Designing a minibinder for a Vibrio DUF3293 domain-containing protein

The target was a DUF3293 domain-containing protein from Vibrio.

Target sequence: MKIDAHLWEAYSDPYFDFYRIPVSNNYAIITGWNRYGKLQSYQDNQLQNNQLISAIPVIEPIKVDVGNRGFTWFEESYAVELSMCSARELGVKFAQNAIYYVVDGELLLLACVEDKVRIIGPIKDRYCKRIT

Starting binder sequence: MVSRENLKRARNVLDVLEDMVKMGGGNADDGFIEWVLRVFKRVASDDDYREARRRYEESRDLRVLVAAYEKVLERNAGQ

The predicted pose of the binder on its target:
């Protein structure tokens, strides 16, 4: 199974609006939104995120909006202190094409549906506030 | 000579490499491999670095990089 090349390239240019900046050295960023890489209703997306939160083994994951630079599209996501393996398992369970993983401030794009990883660069260069 | 910060970063990268091996070895792009080697260079001797790069380029097997990291980190942990 392969991720659509246009989606993979879009995933490679993310921006993050964190509720608060994670202090952990290693963490994943995961969403339940837009299962199978297809737009879903806001209601369906929230249902999936509620299920994701219930499946996360930590008490208080950090909320983060992940989107393009202007946030003309975005997904409500969670930063979670998990191993890369555990985080990928959650991404697969919630039908995600890919997740993000952060290692000492370096941002990785990790495919869930194929065996592929890409380094994006320092996550601090991708912090952005969604204003409206 | 090897900073504690660089050793910590190398440990964190090794954890990622081990997870990638568990998940099937990963089809890592060249950028990811160069990043892994740059982190390794900061904690390895010149000889260890050149050997790890050579062996990875010959095999394209992430387990080569895992073994190289383990050797260097074990050596520094015994200090």
């Amino acid at each position: 199974m392969k991720i659509d090349a246009h989606l993979w390239e879009a995933y490679s240019d993310p921006y993050f609006d964190f509720y608060r900046i994670p202090v952990s050295n290693n963490y994943a960023i995961i969403t339940g939104w837009n299962r199978y890489g297809k737009l879903q209703s806001y209601q369906d997306n929230q249902l999936q995120n509620n299920q994701l939160i219930s499946a996360i083994p930590v008490i208080e994951p950090i909320k983060v909006d992940v989107g393009n630079r202007g946030f003309t599209w975005f997904e409500e996501s969670y930063a979670v202190e998990l191993s890369m393996c555990s985080a990928r398992e959650l991404g697969v369970k919630f039908a995600q094409n890919a997740i993000y993983y952060v290692v000492d401030g370096e941002l990785l794009l990790l495919a869930c549906v194929e065996d592929k990883v890409r380094i994006i660069g320092p996550i601090k260069d991708r912090y952005c506030k969604r204003i409206t | 000579m090897v900073s504690r910060e660089n050793l910590k970063r190398a440990r964190n990268v090794l954890d990622v490499l081990e997870d990638m091996v568990k998940m099937g070895g990963g089809n890592a792009d060249d950028g990811f491999i160069e990043w892994v080697l740059r982190v390794f260079k900061r904690v390895a001797s010149d000889d260890d670095y050149r050997e790890a790069r050579r062996r990875y380029e010959e095999s394209r097997d992430l387990r080569v990089l895992v073994a190289a990291y383990e050797k260097v980190l074990e050596r520094n942990a015994g200090q």

All structures and effects described here came from a prediction model rather than from measurement, and real binding may differ.

The first mutant changed M to Y at positions 20 and 23 of the binder's first helix, and the predicted effect was neutral. M20 had packed against the target's V117. Y20 also reached the target's M84, L110, D115 and K116, hydrogen bonding to the last two. Y23, however, kept only the target's R88, losing M84, C85 and L110. Gain and loss may have cancelled, and the starting design remained the parent sequence.

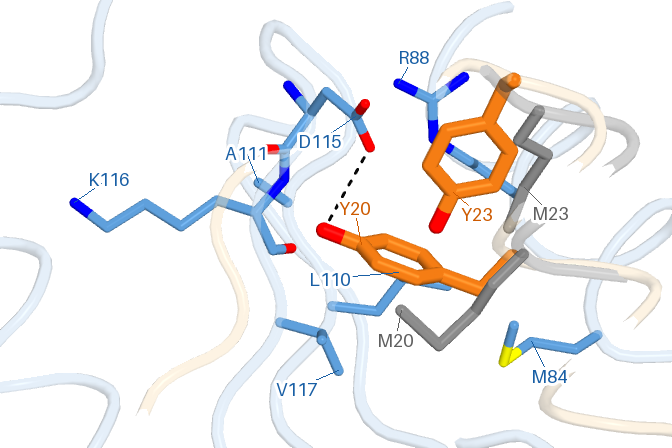
M to Y at positions 20 and 23, with old side chains gray, new ones orange, and target residues including M84, R88 and V117 blue. The close-ups each come from a single predicted structure, whose polar contacts are dashed; the discussion ignores those that don't recur across predictions.

Changing D to Y at position 19 and G to S at position 24 was predicted to diminish binding sharply. D19 had hydrogen bonded to the backbone of the target's M84 and C85, while G24, in a loop, only grazed the target's D115. The mutant could not be placed reliably on the target, so its contacts offered no explanation.

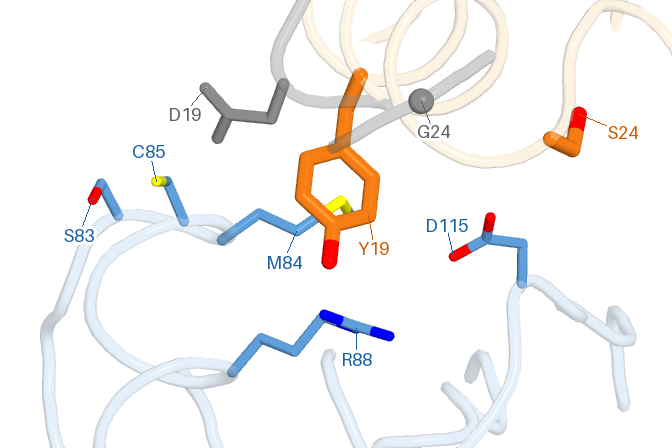
D to Y at position 19 and G to S at position 24, near target residues M84, C85 and D115.

In the second helix, G to W at position 31 with F to M at position 32 had a strongly negative predicted effect. G31 had lain at the edge of the target's I119, and F32 against its L108 and V117. Again no dependable binding arrangement emerged. Tryptophan may have been too bulky, but the mutations were not separated.

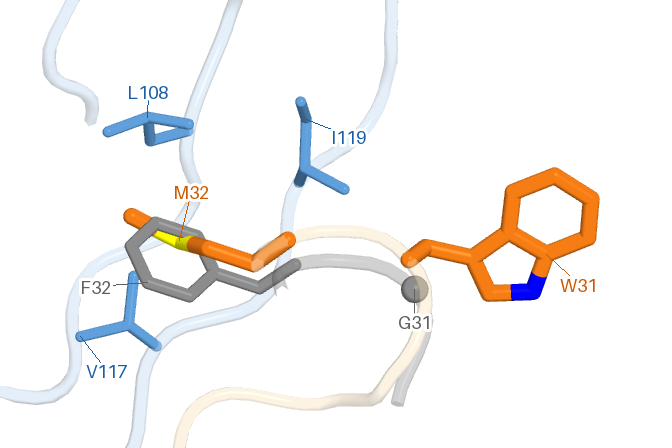
G to W at position 31 and F to M at position 32, near target residues L108, V117 and I119.

R to H at position 9 was predicted to be harmless. Arginine had hardly reached the target's D104, whereas histidine packed against it and formed a hydrogen bond. Elsewhere, the binder's D29 lost a backbone hydrogen bond to the target's V117. With no net advantage, the mutation was not kept.

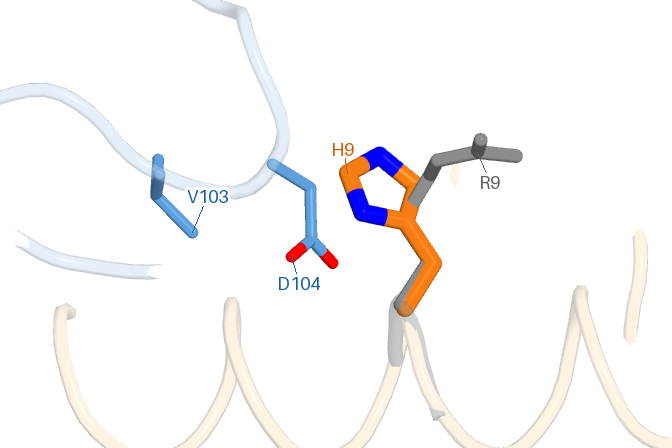
R to H at position 9, near target residues V103 and D104.

A mutant combining R to K at position 9 with F to Y at position 32 was inferior by the score. K9 only brushed the target's D104, as arginine had, and Y32 still lay against the target's L108 and V117. The contacts did not explain the decline, although a hydroxyl group might be unwelcome beside those nonpolar side chains.

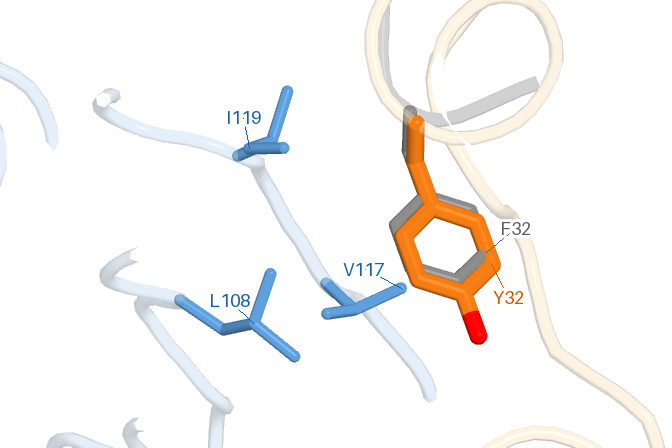
F to Y at position 32, near target residues L108 and V117.

Pairing D to N at position 19 with F to Y at position 32 was predicted to be very harmful. Y32 held the same contacts as phenylalanine. N19 still touched the target's M84 but lost both backbone hydrogen bonds, and neither it nor the binder's M23 packed on the target's C85. Asparagine resembles aspartate in shape, so the missing charge may have mattered.

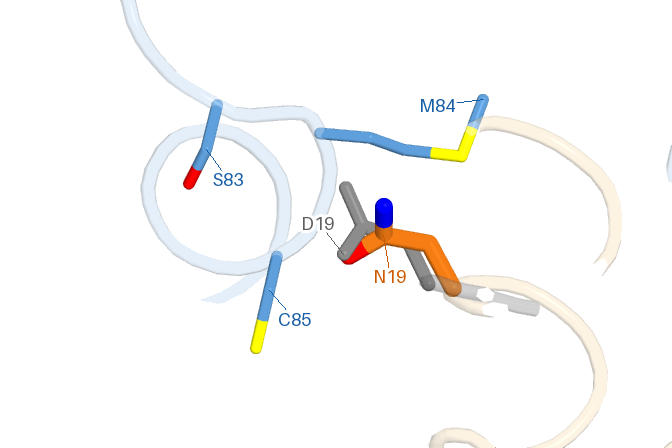
D to N at position 19, near target residues M84 and C85.

N to Q at position 27 left predicted binding about the same and was not adopted. This loop residue kept its backbone hydrogen bond to the target's D115 and added one to V117. Such bonds involve no side-chain atoms, which may explain why a similar side chain made little difference.

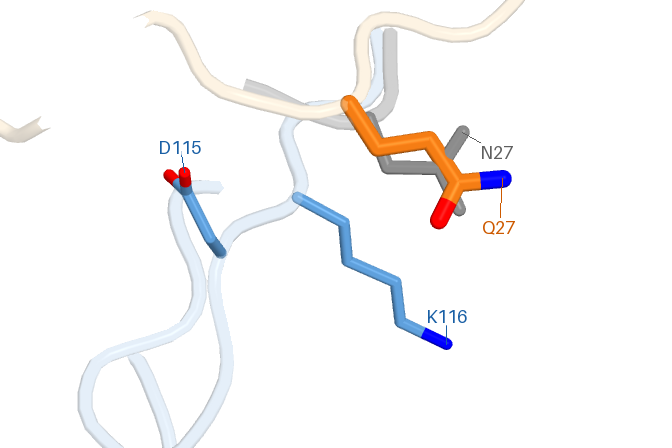
N to Q at position 27, near target residues D115 and K116.

Together, M to R at position 23, G to N at position 25 and F to M at position 32 were predicted to diminish binding. R23 formed a salt bridge with the target's D115, but gave up methionine's packing on the target's M84, C85 and L110 and brought positive charge close to its R88. The binder's D19 paired with R88 while losing its hydrogen bond to M84, and N27 lost its bond to D115. N25 and M32 kept their predecessors' contacts, making position 23 a plausible but unproven cause.

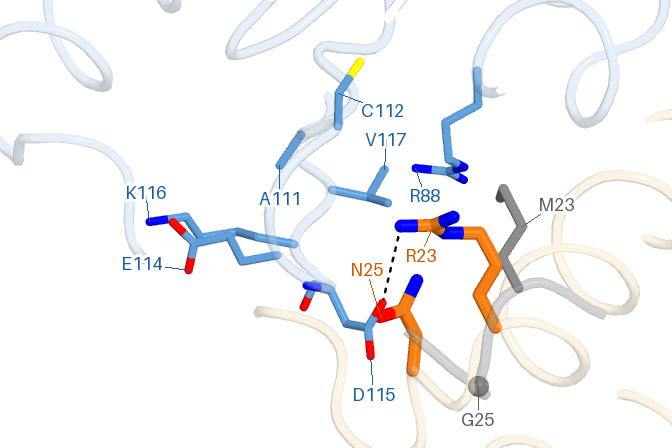
M to R at position 23 and G to N at position 25, near target residues R88 and D115.

The predicted effect was negative for R to K at position 9, N to L at position 12 and D to A at position 19. K9 remained peripheral. L12 packed on the target's V103, replacing asparagine's contacts with N26 and D104. A19 touched the target's M84 without hydrogen bonding, and the binder's M23 lost both M84 and C85. The new nonpolar contact apparently could not offset these losses.

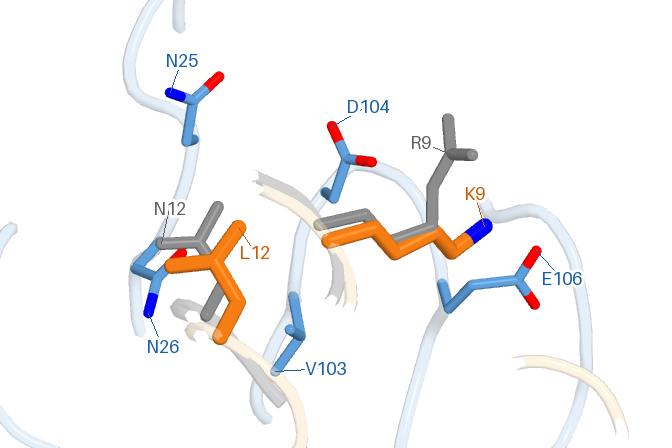
N to L at position 12 and R to K at position 9, near target residues N26, V103 and D104.

W to F at position 35 was predicted to boost binding. Both rings packed on the target's V103, E106 and I119. Elsewhere, the binder's R9 settled against the target's D104 and N12 gained a hydrogen bond to N26, while D29 lost its salt bridge to the target's R118 and F32 lost V117. The smaller ring may have let the helices sit more comfortably. This mutant became the parent sequence.

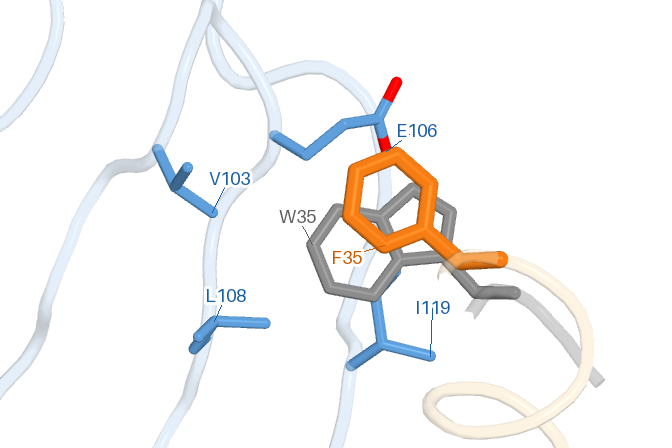
W to F at position 35, near target residues V103, E106 and I119.

With K to N at position 8 and M to L at position 20, the next mutant was superior by the score. K8 had scarcely met the target, and N8 made no lasting contact. L20 retained the target's V117 and added M84, a nonpolar pair well suited to leucine. That packing was the likelier explanation, though it was not tested alone. Both mutations were carried forward.

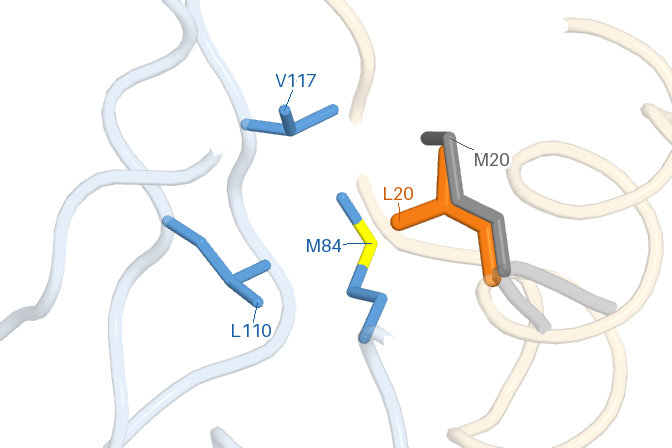
M to L at position 20, near target residues M84 and V117.

D to H at position 19 had a large negative predicted effect. Histidine packed on the target's M84, C85 and R88 but made neither of aspartate's backbone hydrogen bonds. The binder's N12 also lost its hydrogen bonds, and M23 lost the target's M84. This single mutation suggested that packing could not replace the carboxylate, a good acceptor for backbone NH groups.

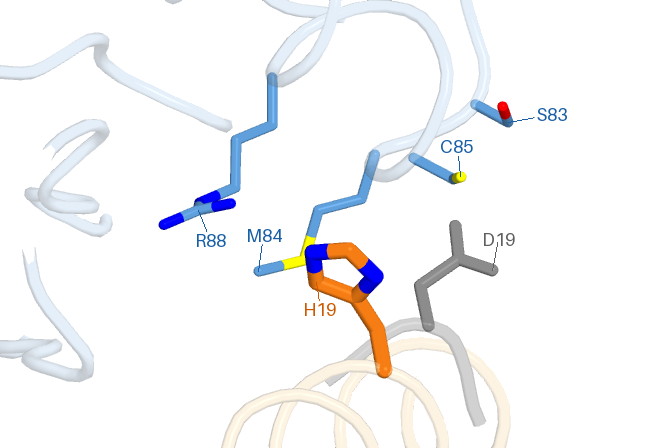
D to H at position 19, near target residues M84, C85 and R88.

Introducing R to L at position 9, G to Q at position 24 and A to I at position 28 was predicted to be highly harmful. L9 still touched the target's D104, but the binder's N12 lost its hydrogen bond there. Q24 stayed marginal, while I28 packed more fully on the target's V117. These modest changes did not account for so large a decline. Removing a positive charge beside D104, or a flexible glycine from the loop, may have contributed.

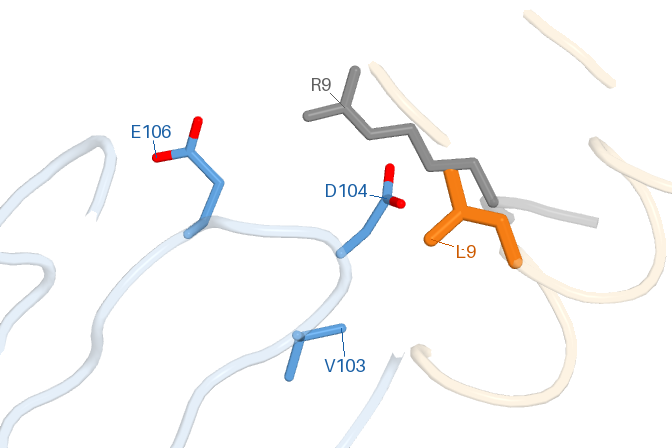
R to L at position 9, near target residues V103, D104 and E106.

The combination of N to P at position 12, N to W at position 27 and N to F at position 76 was predicted to be helpful. P12 kept only its packing on the target's N26, and position 76 stayed off the interface. W27 exchanged backbone hydrogen bonds for broad packing on the target's R88, L110, D115, K116 and V117. The binder's R42 gained a salt bridge to the target's D104, while L20 lost V117 and D29 traded its backbone bond to V117 for packing. The large indole ring plausibly drove the gain, but no mutant isolated it. All three mutations entered the parent sequence.

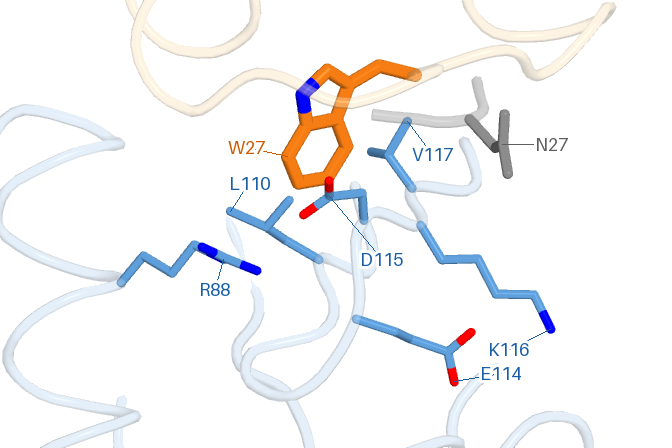
N to W at position 27, near target residues R88, L110 and V117.

D to S at position 61 was predicted to be harmless but was not retained. Neither residue made steady contact with the target from this loop, consistent with the lack of effect.

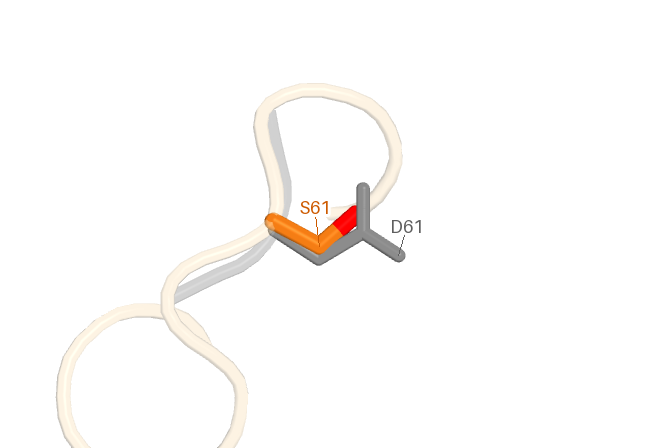
D to S at position 61, with no target residue close enough to show.

R to K at position 9 with M to K at position 23 gave a mutant far inferior by the score. K9 lacked the salt bridge that R9 by now made with the target's D104. K23 abandoned the target's M84, C85 and R88 and only skimmed D115. The binder's W27 gained backbone hydrogen bonds but lost the target's R88 and L110, and D19 lost its bond to M84. As with arginine earlier, positive charge at position 23 seemed poorly suited to this partly nonpolar, partly positive patch.

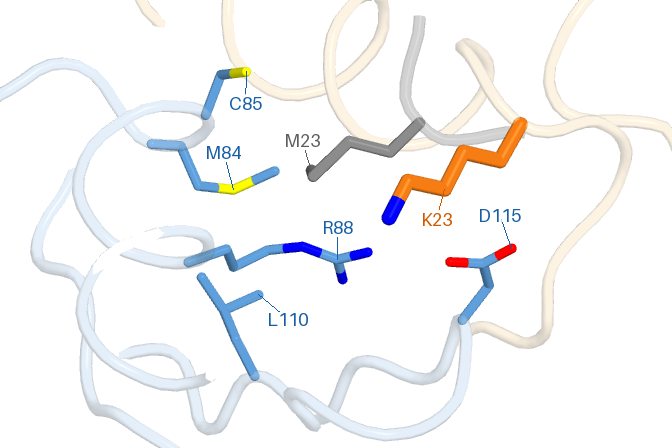
M to K at position 23, near target residues M84, C85 and R88.

For R to E at position 50 and E to A at position 74, the predicted effect was negligible. These sites in the third and fourth helices had no stable target contact before or after, and the parent sequence stood.

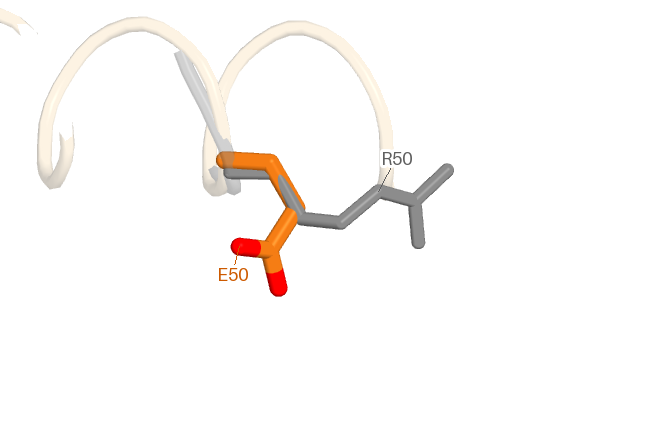
R to E at position 50, with no target residue near enough to draw.

D to V at position 19 with F to N at position 35 was predicted to diminish binding greatly. V19 touched the target's M84 without hydrogen bonding. N35 hardly reached the target's I119 and lost phenylalanine's packing on V103, D104 and E106. The binder shifted, so that its R9 left the target's D104 and its own D15 approached that like charge. Weakening two anchors at once probably allowed the movement.

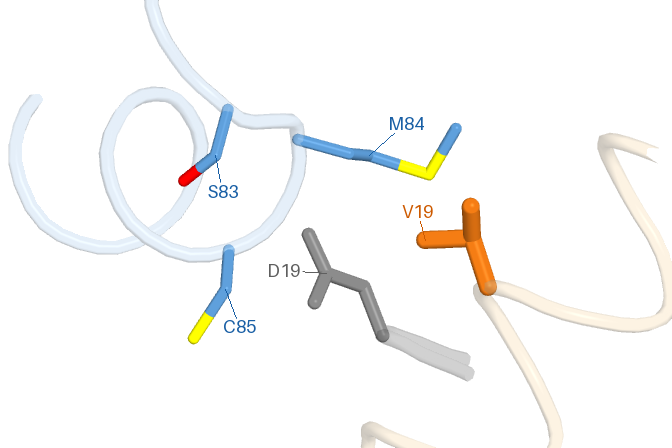
D to V at position 19, near target residues M84 and C85.

A mutant carrying F to L at position 40, R to L at position 42 and V to A at position 64 was predicted to be harmful. L42 could not maintain arginine's salt bridge with the target's D104. Positions 40 and 64 did not engage the target, although smaller side chains there might have loosened the binder's own fold. None was kept.

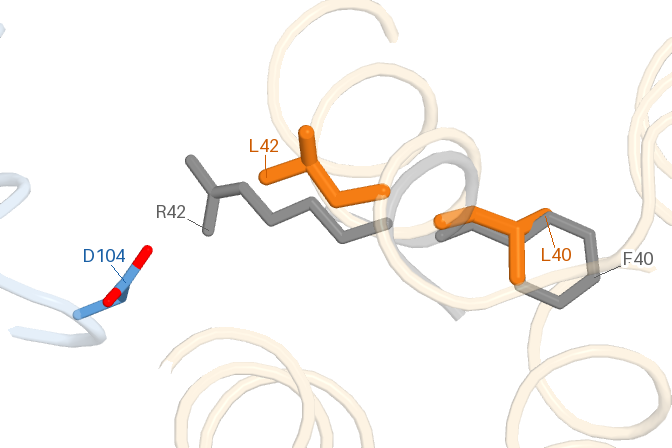
R to L at position 42 and F to L at position 40, with target residue D104.

The best design therefore carried N8, P12, L20, W27, F35 and F76. It was far superior to the starting design by the score, and its interface was predicted with confidence.

Final binder sequence: MVSRENLNRARPVLDVLEDLVKMGGGWADDGFIEFVLRVFKRVASDDDYREARRRYEESRDLRVLVAAYEKVLERFAGQ

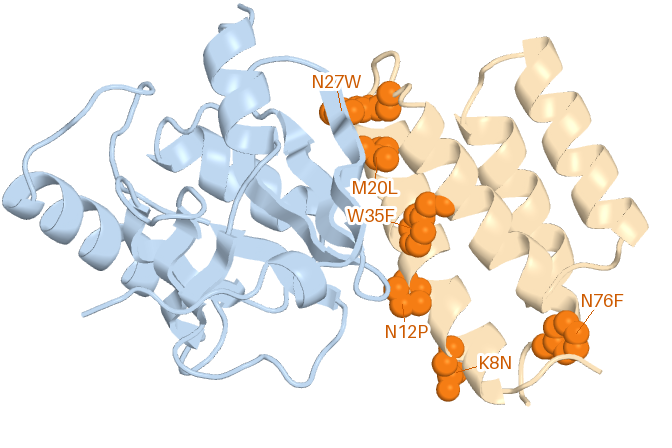
The final complex, with the target pale blue, the binder pale orange and side chains differing from the start as orange spheres.

Overall, the predictions favored aspartate at binder position 19, hydrogen bonded to the backbone of the target's M84 and C85. Every mutant lacking it fared worse, although only histidine was tried alone. Around it, they favored nonpolar V16, L20 and M23 against the target's M84, and a large aromatic residue at position 27 across the target's R88, L110 and V117. Phenylalanine was preferred to tryptophan at position 35, beside the target's V103 and I119, and F32 was best left against the target's L108. Arginines at positions 9 and 42 complemented the target's acidic D104. The changes to avoid, mostly inferred from combined mutations, were replacing D19, placing positive charge at position 23, losing the ring at position 35, removing the arginines beside D104, and substituting the glycines at positions 24, 25 and 31.